# Recognizing a Strand Edge and Helical Face on a GNAT Acetyltransferase

An exposed β-strand beside a helical surface poses a mixed chemical problem. A partner must satisfy backbone hydrogen bonds, cover nonpolar side chains and accommodate the charges around them. Here the site belongs to a GNAT family N-acetyltransferase from Bacteroidota, and the partner is a 94-residue minibinder.

Target: MMNFEYDIYCKDFEDLGLCELYDIMALRSEVFVVEQNCPYLDPDGKDKYCDHLMIYDVNEEKLVAYARIVPPGKSYRGYASIGRVVNSMKYRNTGLGKLLMANAIRLTKEYYPDKKIKISAQTYLSDFYQSFGFKKTGKEYLEDNIPHIAMVLD

Starting binder: RRRRFHLSIRNDEDDPNEYVRVSVPKRDQEEFKRAFRRFNGGRNVRAEEDGDRVRFYLSLKDLRRDDDDDDDFDEGVLAAVADFMIVIFRVRRR

Predicted structure:
Amino acid sequence: MMNFEYDIYCKDFEDLGLCELYDIMALRSEVFVVEQNCPYLDPDGKDKYCDHLMIYDVNEEKLVAYARIVPPGKSYRGYASIGRVVNSMKYRNTGLGKLLMANAIRLTKEYYPDKKIKISAQTYLSDFYQSFGFKKTGKEYLEDNIPHIAMVLD
Amino acid sequence: RRRRFHLSIRNDEDDPNEYVRVSVPKRDQEEFKRAFRRFNGGRNVRAEEDGDRVRFYLSLKDLRRDDDDDDDFDEGVLAAVADFMIVIFRVRRR
């Protein structure tokens, strides 16, 4: 697409509108459950404590990318985290994933300046996360039968 | 305390100067202004106030200054903006 316009929002759970929450759950379900054909309970109780980073395509009026910023102690003791990183299929390979992660990292460092960021990355995406400075730590493990590796950004 | 952040990014393929527009809340303008100036050789990037927001204009030539051989630039504009933001906001730490 030659012209684009994206609005990028980050809000804590209590500041989300009902439509924003619906859009988040719809996009996560579309990709993590339907597209990946992986039945699991995607809302895991952490969302209520998170900041929710949303990218809307203004022209399509649609949520097209999302990540959650997880406070220290909710996923990893002593670390902030970023999770549920997702782009809508139409918007892959457009640079939007890089834009999402750049903002997620910047905001996480702003919100938790004394904390490193730890993630559980699907192994096939490790090069993507390494491009932001994440480094692998420990060995591979299975999560929902998909290879993962923990990675940390200082 | 409520955390609210809003950033708008727009390109306009009909703009003869090939700008990407970045709109930020006024409360964040000094952070973005400093970051953009560091990258832009100590000079401020063009900015316009719009109510409680500030709109910055990022020249696409400045985003790709050192590596001017991007054959698929139209498809990679968001990637170029993302790489620029990684550099100027120091998302990756040494």

All structures and binding effects described here are predicted by computation, not measured in a laboratory. Each mutant is made from, and compared with, the best design so far, called the template. Substitutions are always in the binder.

## The loops and rim

E13->D shortens a loop residue that rests against target M2 and N3. The mutant scores level with the template and is not kept. D13 has no stable contact, which suggests that this peripheral packing contributes little.

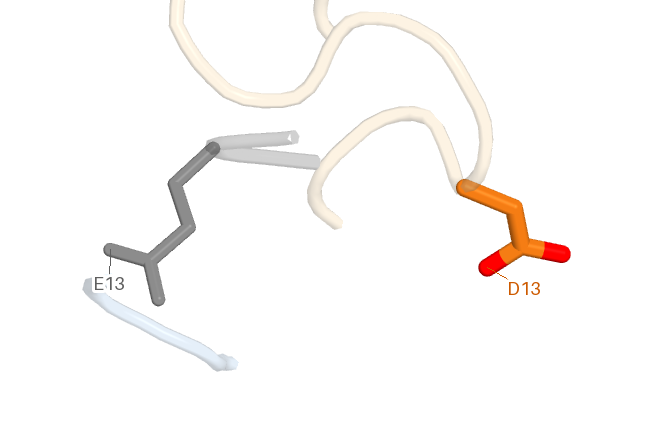
Binder E13->D, with the old binder overlaid on the new pose and no target residue near enough to draw; close-ups show old side chains in gray, new ones in orange and target residues in blue. Only one of the repeated predictions is pictured each time, with dashes for its possible hydrogen bonds; the description keeps to bonds found in a majority of the models.

R92->S replaces an arginine that hydrogen-bonds to the backbone of target S131 and lies against F132 and G133. The calculation disfavors it. S92 loses these contacts and the binder docks differently, probably because serine is too short to secure this edge.

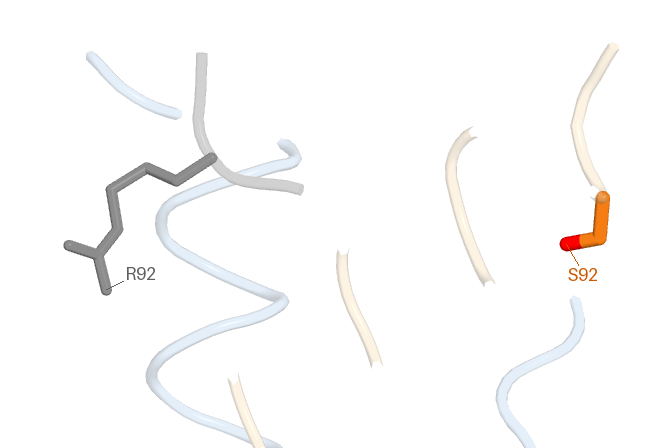
Binder R92->S, with the old binder overlaid on the new pose and no target residue in range.

E75->H alters a residue in the binder's second helix that only grazes target T94. Predicted binding is essentially unchanged, and the template stays. Histidine is equally marginal, and new contacts elsewhere, from binder I86 to target K98 and binder R90 to target F132, bring no evident benefit.

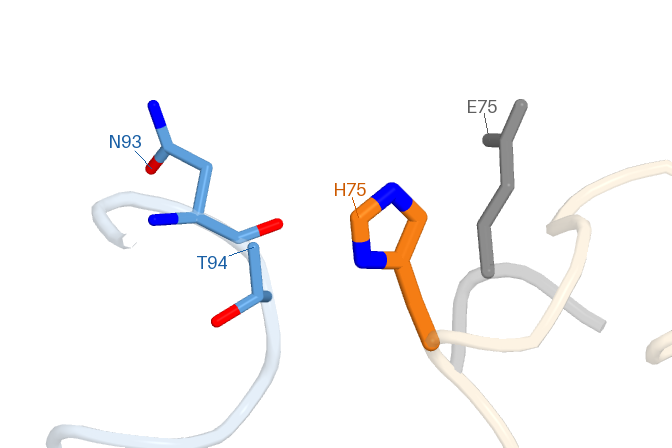
Binder E75->H beside target N93 and T94.

## The helical face and adjoining strand

D28->Y changes a first-helix residue with no persistent target contact. This mutant outperforms the template in silico and replaces it. Y28 packs against target R106 and E110 and hydrogen-bonds to E110, while binder E31 no longer sits near that like charge. Tyrosine plausibly suits the spot because its ring covers the aliphatic parts of charged side chains and its hydroxyl engages a carboxylate.

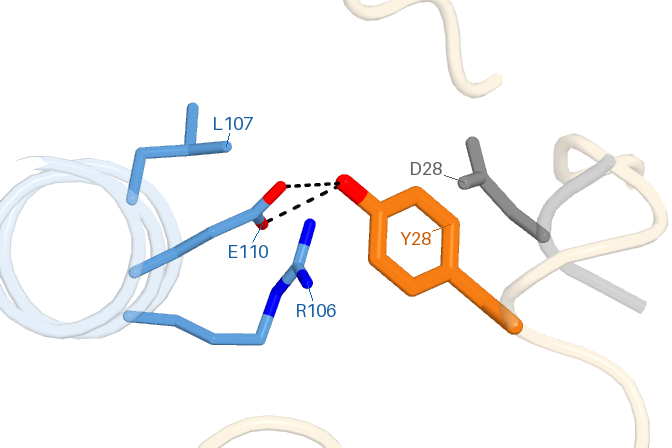
Binder D28->Y with target R106, L107 and E110.

D83->S removes the acid from a salt bridge with target K98. The calculation is indifferent, so D83 remains. Serine just brushes the lysine; the ion pair may be worth little because water competes for both charges.

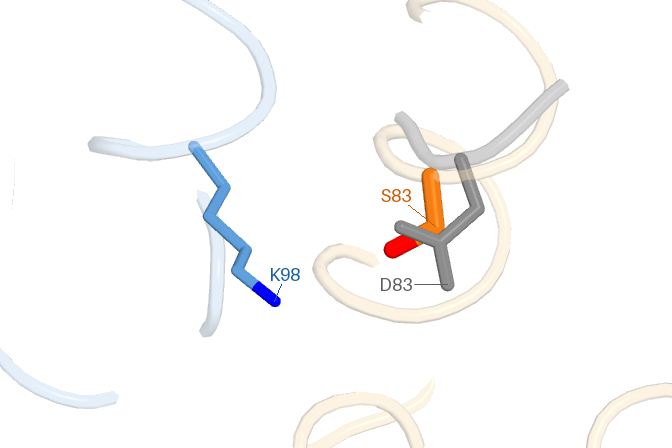
Binder D83->S beside target K98.

F5->I + E75->M changes two sites. On the binder's first strand, F5 pairs with the backbone of target C10 and packs against C10 and L107; E75 now leans on target N93 and T94. The mutant scores below the template. Both new residues keep those contacts, though others lapse, including binder F89 against target I105. Isoleucine may fill the space less well than a ring, but neither substitution is tested alone.

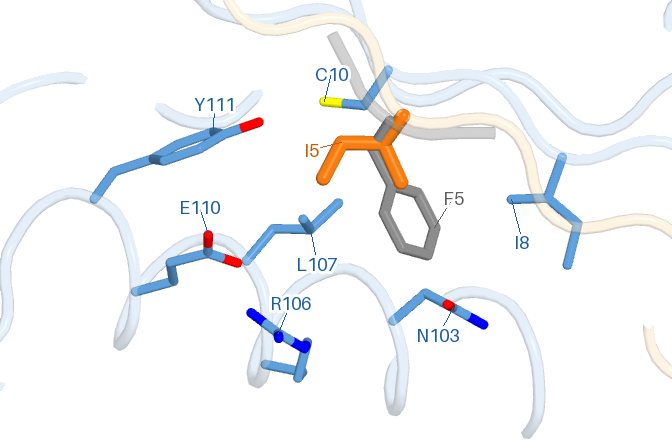
Binder F5->I among target I8, C10, N103, R106 and L107.

S8->L enlarges a strand residue that lightly touches target Y6 and D7. It is predicted to impair binding severely. No reliable docking arrangement emerges, so the cause is uncertain, but a branched nonpolar group may crowd the paired strands near the target's aspartate.

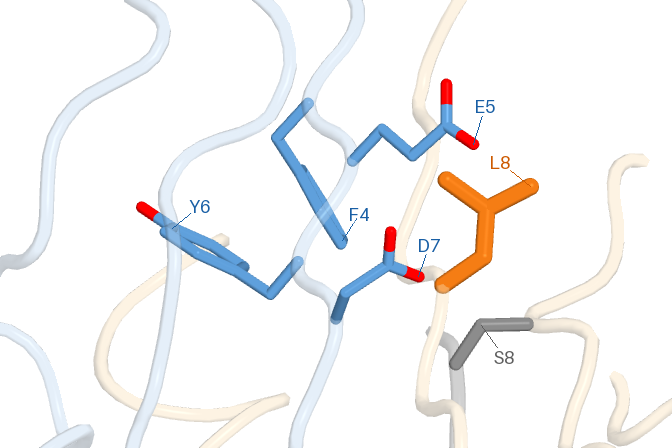
Binder S8->L, overlaid on the earlier design's pose, with target F4, E5, Y6 and D7.

L78->A + F89->W shrinks a residue that contacts target Y6, G95 and L96 and enlarges one that contacts target I105, R106 and K109. The pair scores about the same as the template and is set aside. The binder adopts another pose, with A78 on target L99 and W89 on target E110 and Y111, so the tie says little about either change in the original geometry.

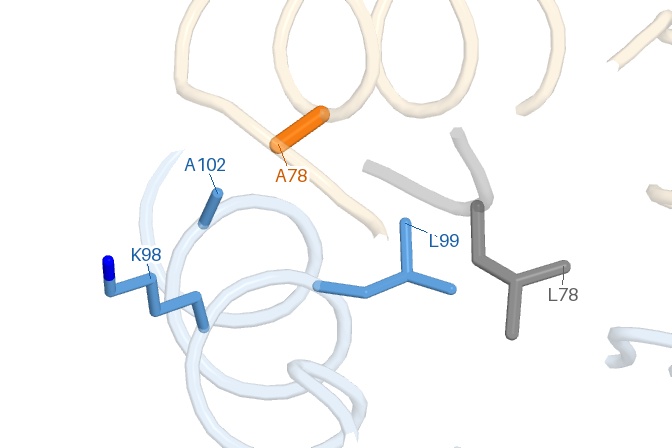
Binder L78->A, with the old binder overlaid on the new pose, near target K98, L99 and A102.

F5->Y + E75->K revisits the ring against target C10 and L107 and the acid against target N93 and T94. The calculation favors this mutant, which becomes the template. Both positions retain their contacts, and Y5 adds a hydrogen bond to target N103. Binder R2 also leaves target D15 and takes over from binder R3 at target D51 and Y111. The new hydroxyl is an attractive explanation, but its effect cannot be separated from the charge reversal at binder position 75.

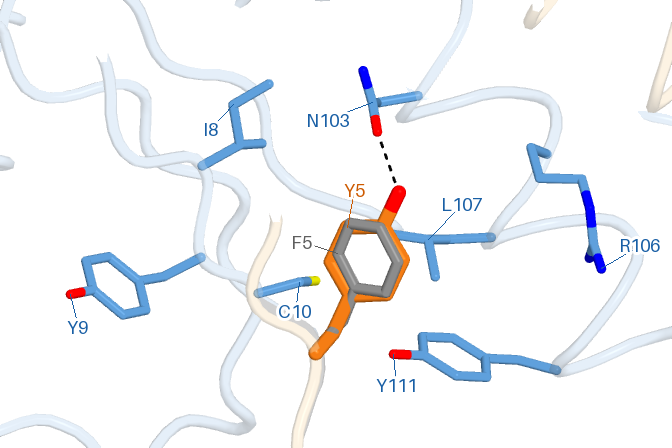
Binder F5->Y with target I8, C10, N103 and L107.

## Along the paired strands

N11->I replaces an asparagine that packs against and hydrogen-bonds to target N3 and F4. The substitution is expected to reduce affinity. I11 preserves backbone pairing and packing with F4 but loses the other hydrogen bonds, suggesting that the strand's end needs a polar amide.

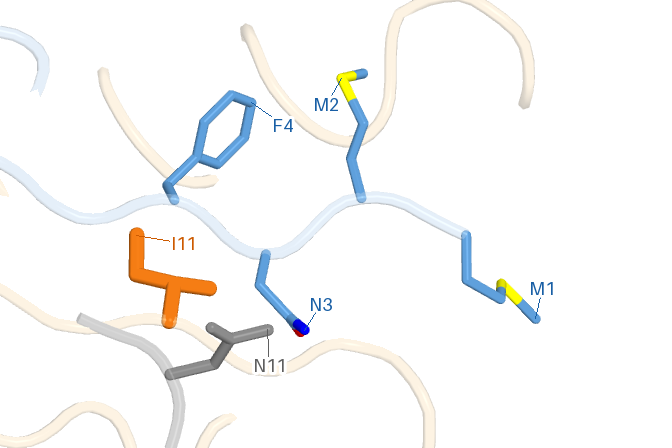
Binder N11->I with target M1, M2, N3 and F4.

Y5->D exchanges the ring that contacts target C10, L107 and N103 for a small acid. The mutant underperforms by a wide margin in silico. D5 holds no stable contact, even through its backbone, and the pose changes. A carboxylate is probably costly to bury here and cannot replace the ring's packing.

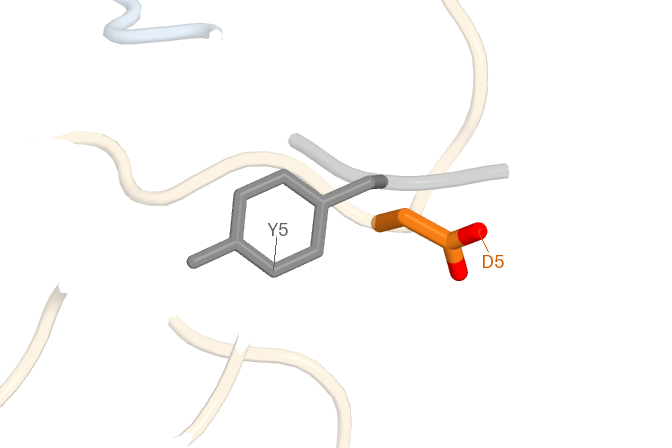
Binder Y5->D, with the old binder overlaid on the new pose and no target residue in range.

## The binder's second helix and its neighbors

I88->A trims a side chain that merely skims target R106. It is predicted to improve binding and is carried forward. A88 makes no lasting contact itself, but its neighbors rearrange: binder M85, F89 and V91 gain packing against target L99, N103 and A102, respectively. F89 gives up target I105 and K109, and binder Y28 loses its packing on target E110. Less bulk may let the helix settle more comfortably.

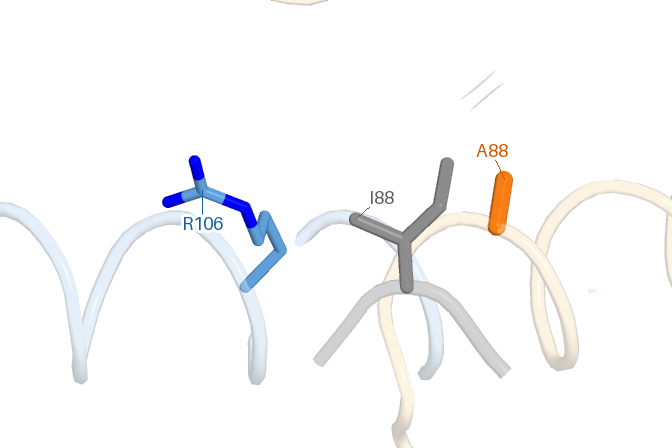
Binder I88->A near target R106.

M85->T shortens a residue lying against target L99. Expected affinity stays about the same, and M85 is retained. Threonine still reaches L99, although binder I9 no longer does, so methionine's length seems dispensable.

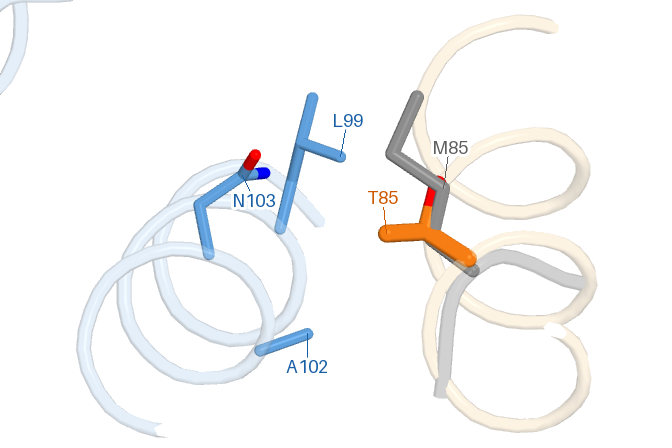
Binder M85->T with target L99, A102 and N103.

A79->E + R93->Q alters an alanine whose backbone hydrogen-bonds to target T94 and an arginine with no regular contact in this template. The calculation strongly disfavors the pair. Neither new residue engages the target, the pose shifts, and packing on target L96 and L99 by binder L78 and M85 is lost. Glutamate may not fit where the backbones approach closely, though R93->Q could contribute.

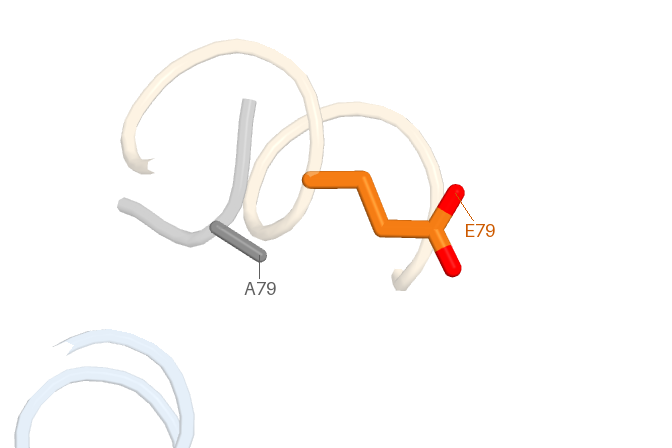
Binder A79->E, with the old binder overlaid on the new pose and no target residue in range.

## Contacts with the target's N-terminal strand

D74->E lengthens an acid that rests on target F4. It scores on a par with the template and is not adopted. E74 adds packing on target M2 and a hydrogen bond to target Y6; why these bring no predicted gain is unclear.

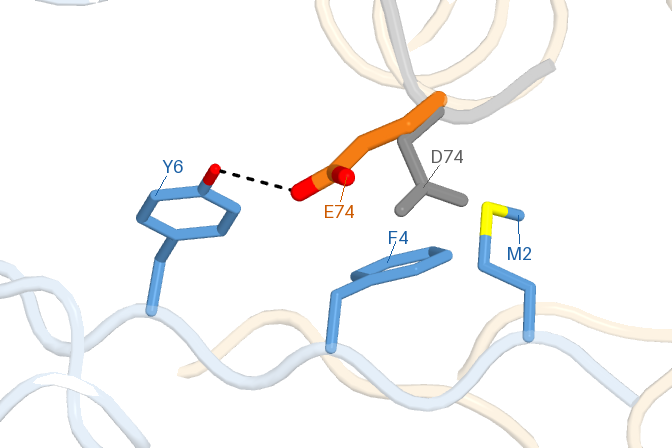
Binder D74->E with target M2, F4 and Y6.

L7->A reduces a residue that pairs with and packs against target I8. The mutant is neither favored nor disfavored, and the template stands. Alanine keeps both interactions, suggesting that the backbone matters more here than side-chain size.

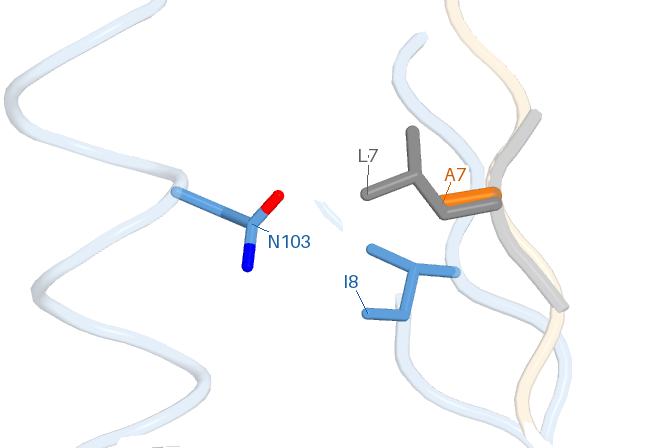
Binder L7->A with target I8 and N103.

## The assembled interface

The best design combines F5->Y + D28->Y + E75->K + I88->A. It scores far above the starting binder, with a confidently predicted interface.

Final binder: RRRRYHLSIRNDEDDPNEYVRVSVPKRYQEEFKRAFRRFNGGRNVRAEEDGDRVRFYLSLKDLRRDDDDDDDFDKGVLAAVADFMIVAFRVRRR

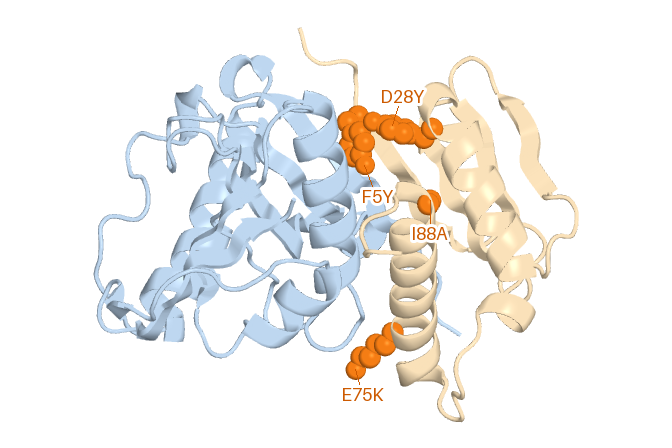
The final complex, with the target pale blue, the binder pale orange and side chains that differ from the start as orange spheres.

The predictions favor a binder strand whose positions 5, 7, 9 and 11 pair with target C10, I8, Y6 and F4. On that strand they favor an aromatic residue at 5, with tyrosine able to reach target N103, a small residue at 8 and asparagine at 11. Across the target's helical face, they favor tyrosine at binder position 28 beside target R106 and E110, a small side chain at binder 88, and arginine at binder 92 reaching the backbone of target S131. Binder L78, M85, F89 and V91 supply nonpolar cover over target L96, L99 and A102, while binder positions 7, 13, 74, 83 and 85 tolerate the single changes tried.

The changes to avoid, by these calculations, are an acid at binder position 5, leucine at 8, a nonpolar replacement at 11, a short side chain at 92 and, less certainly, glutamate at 79.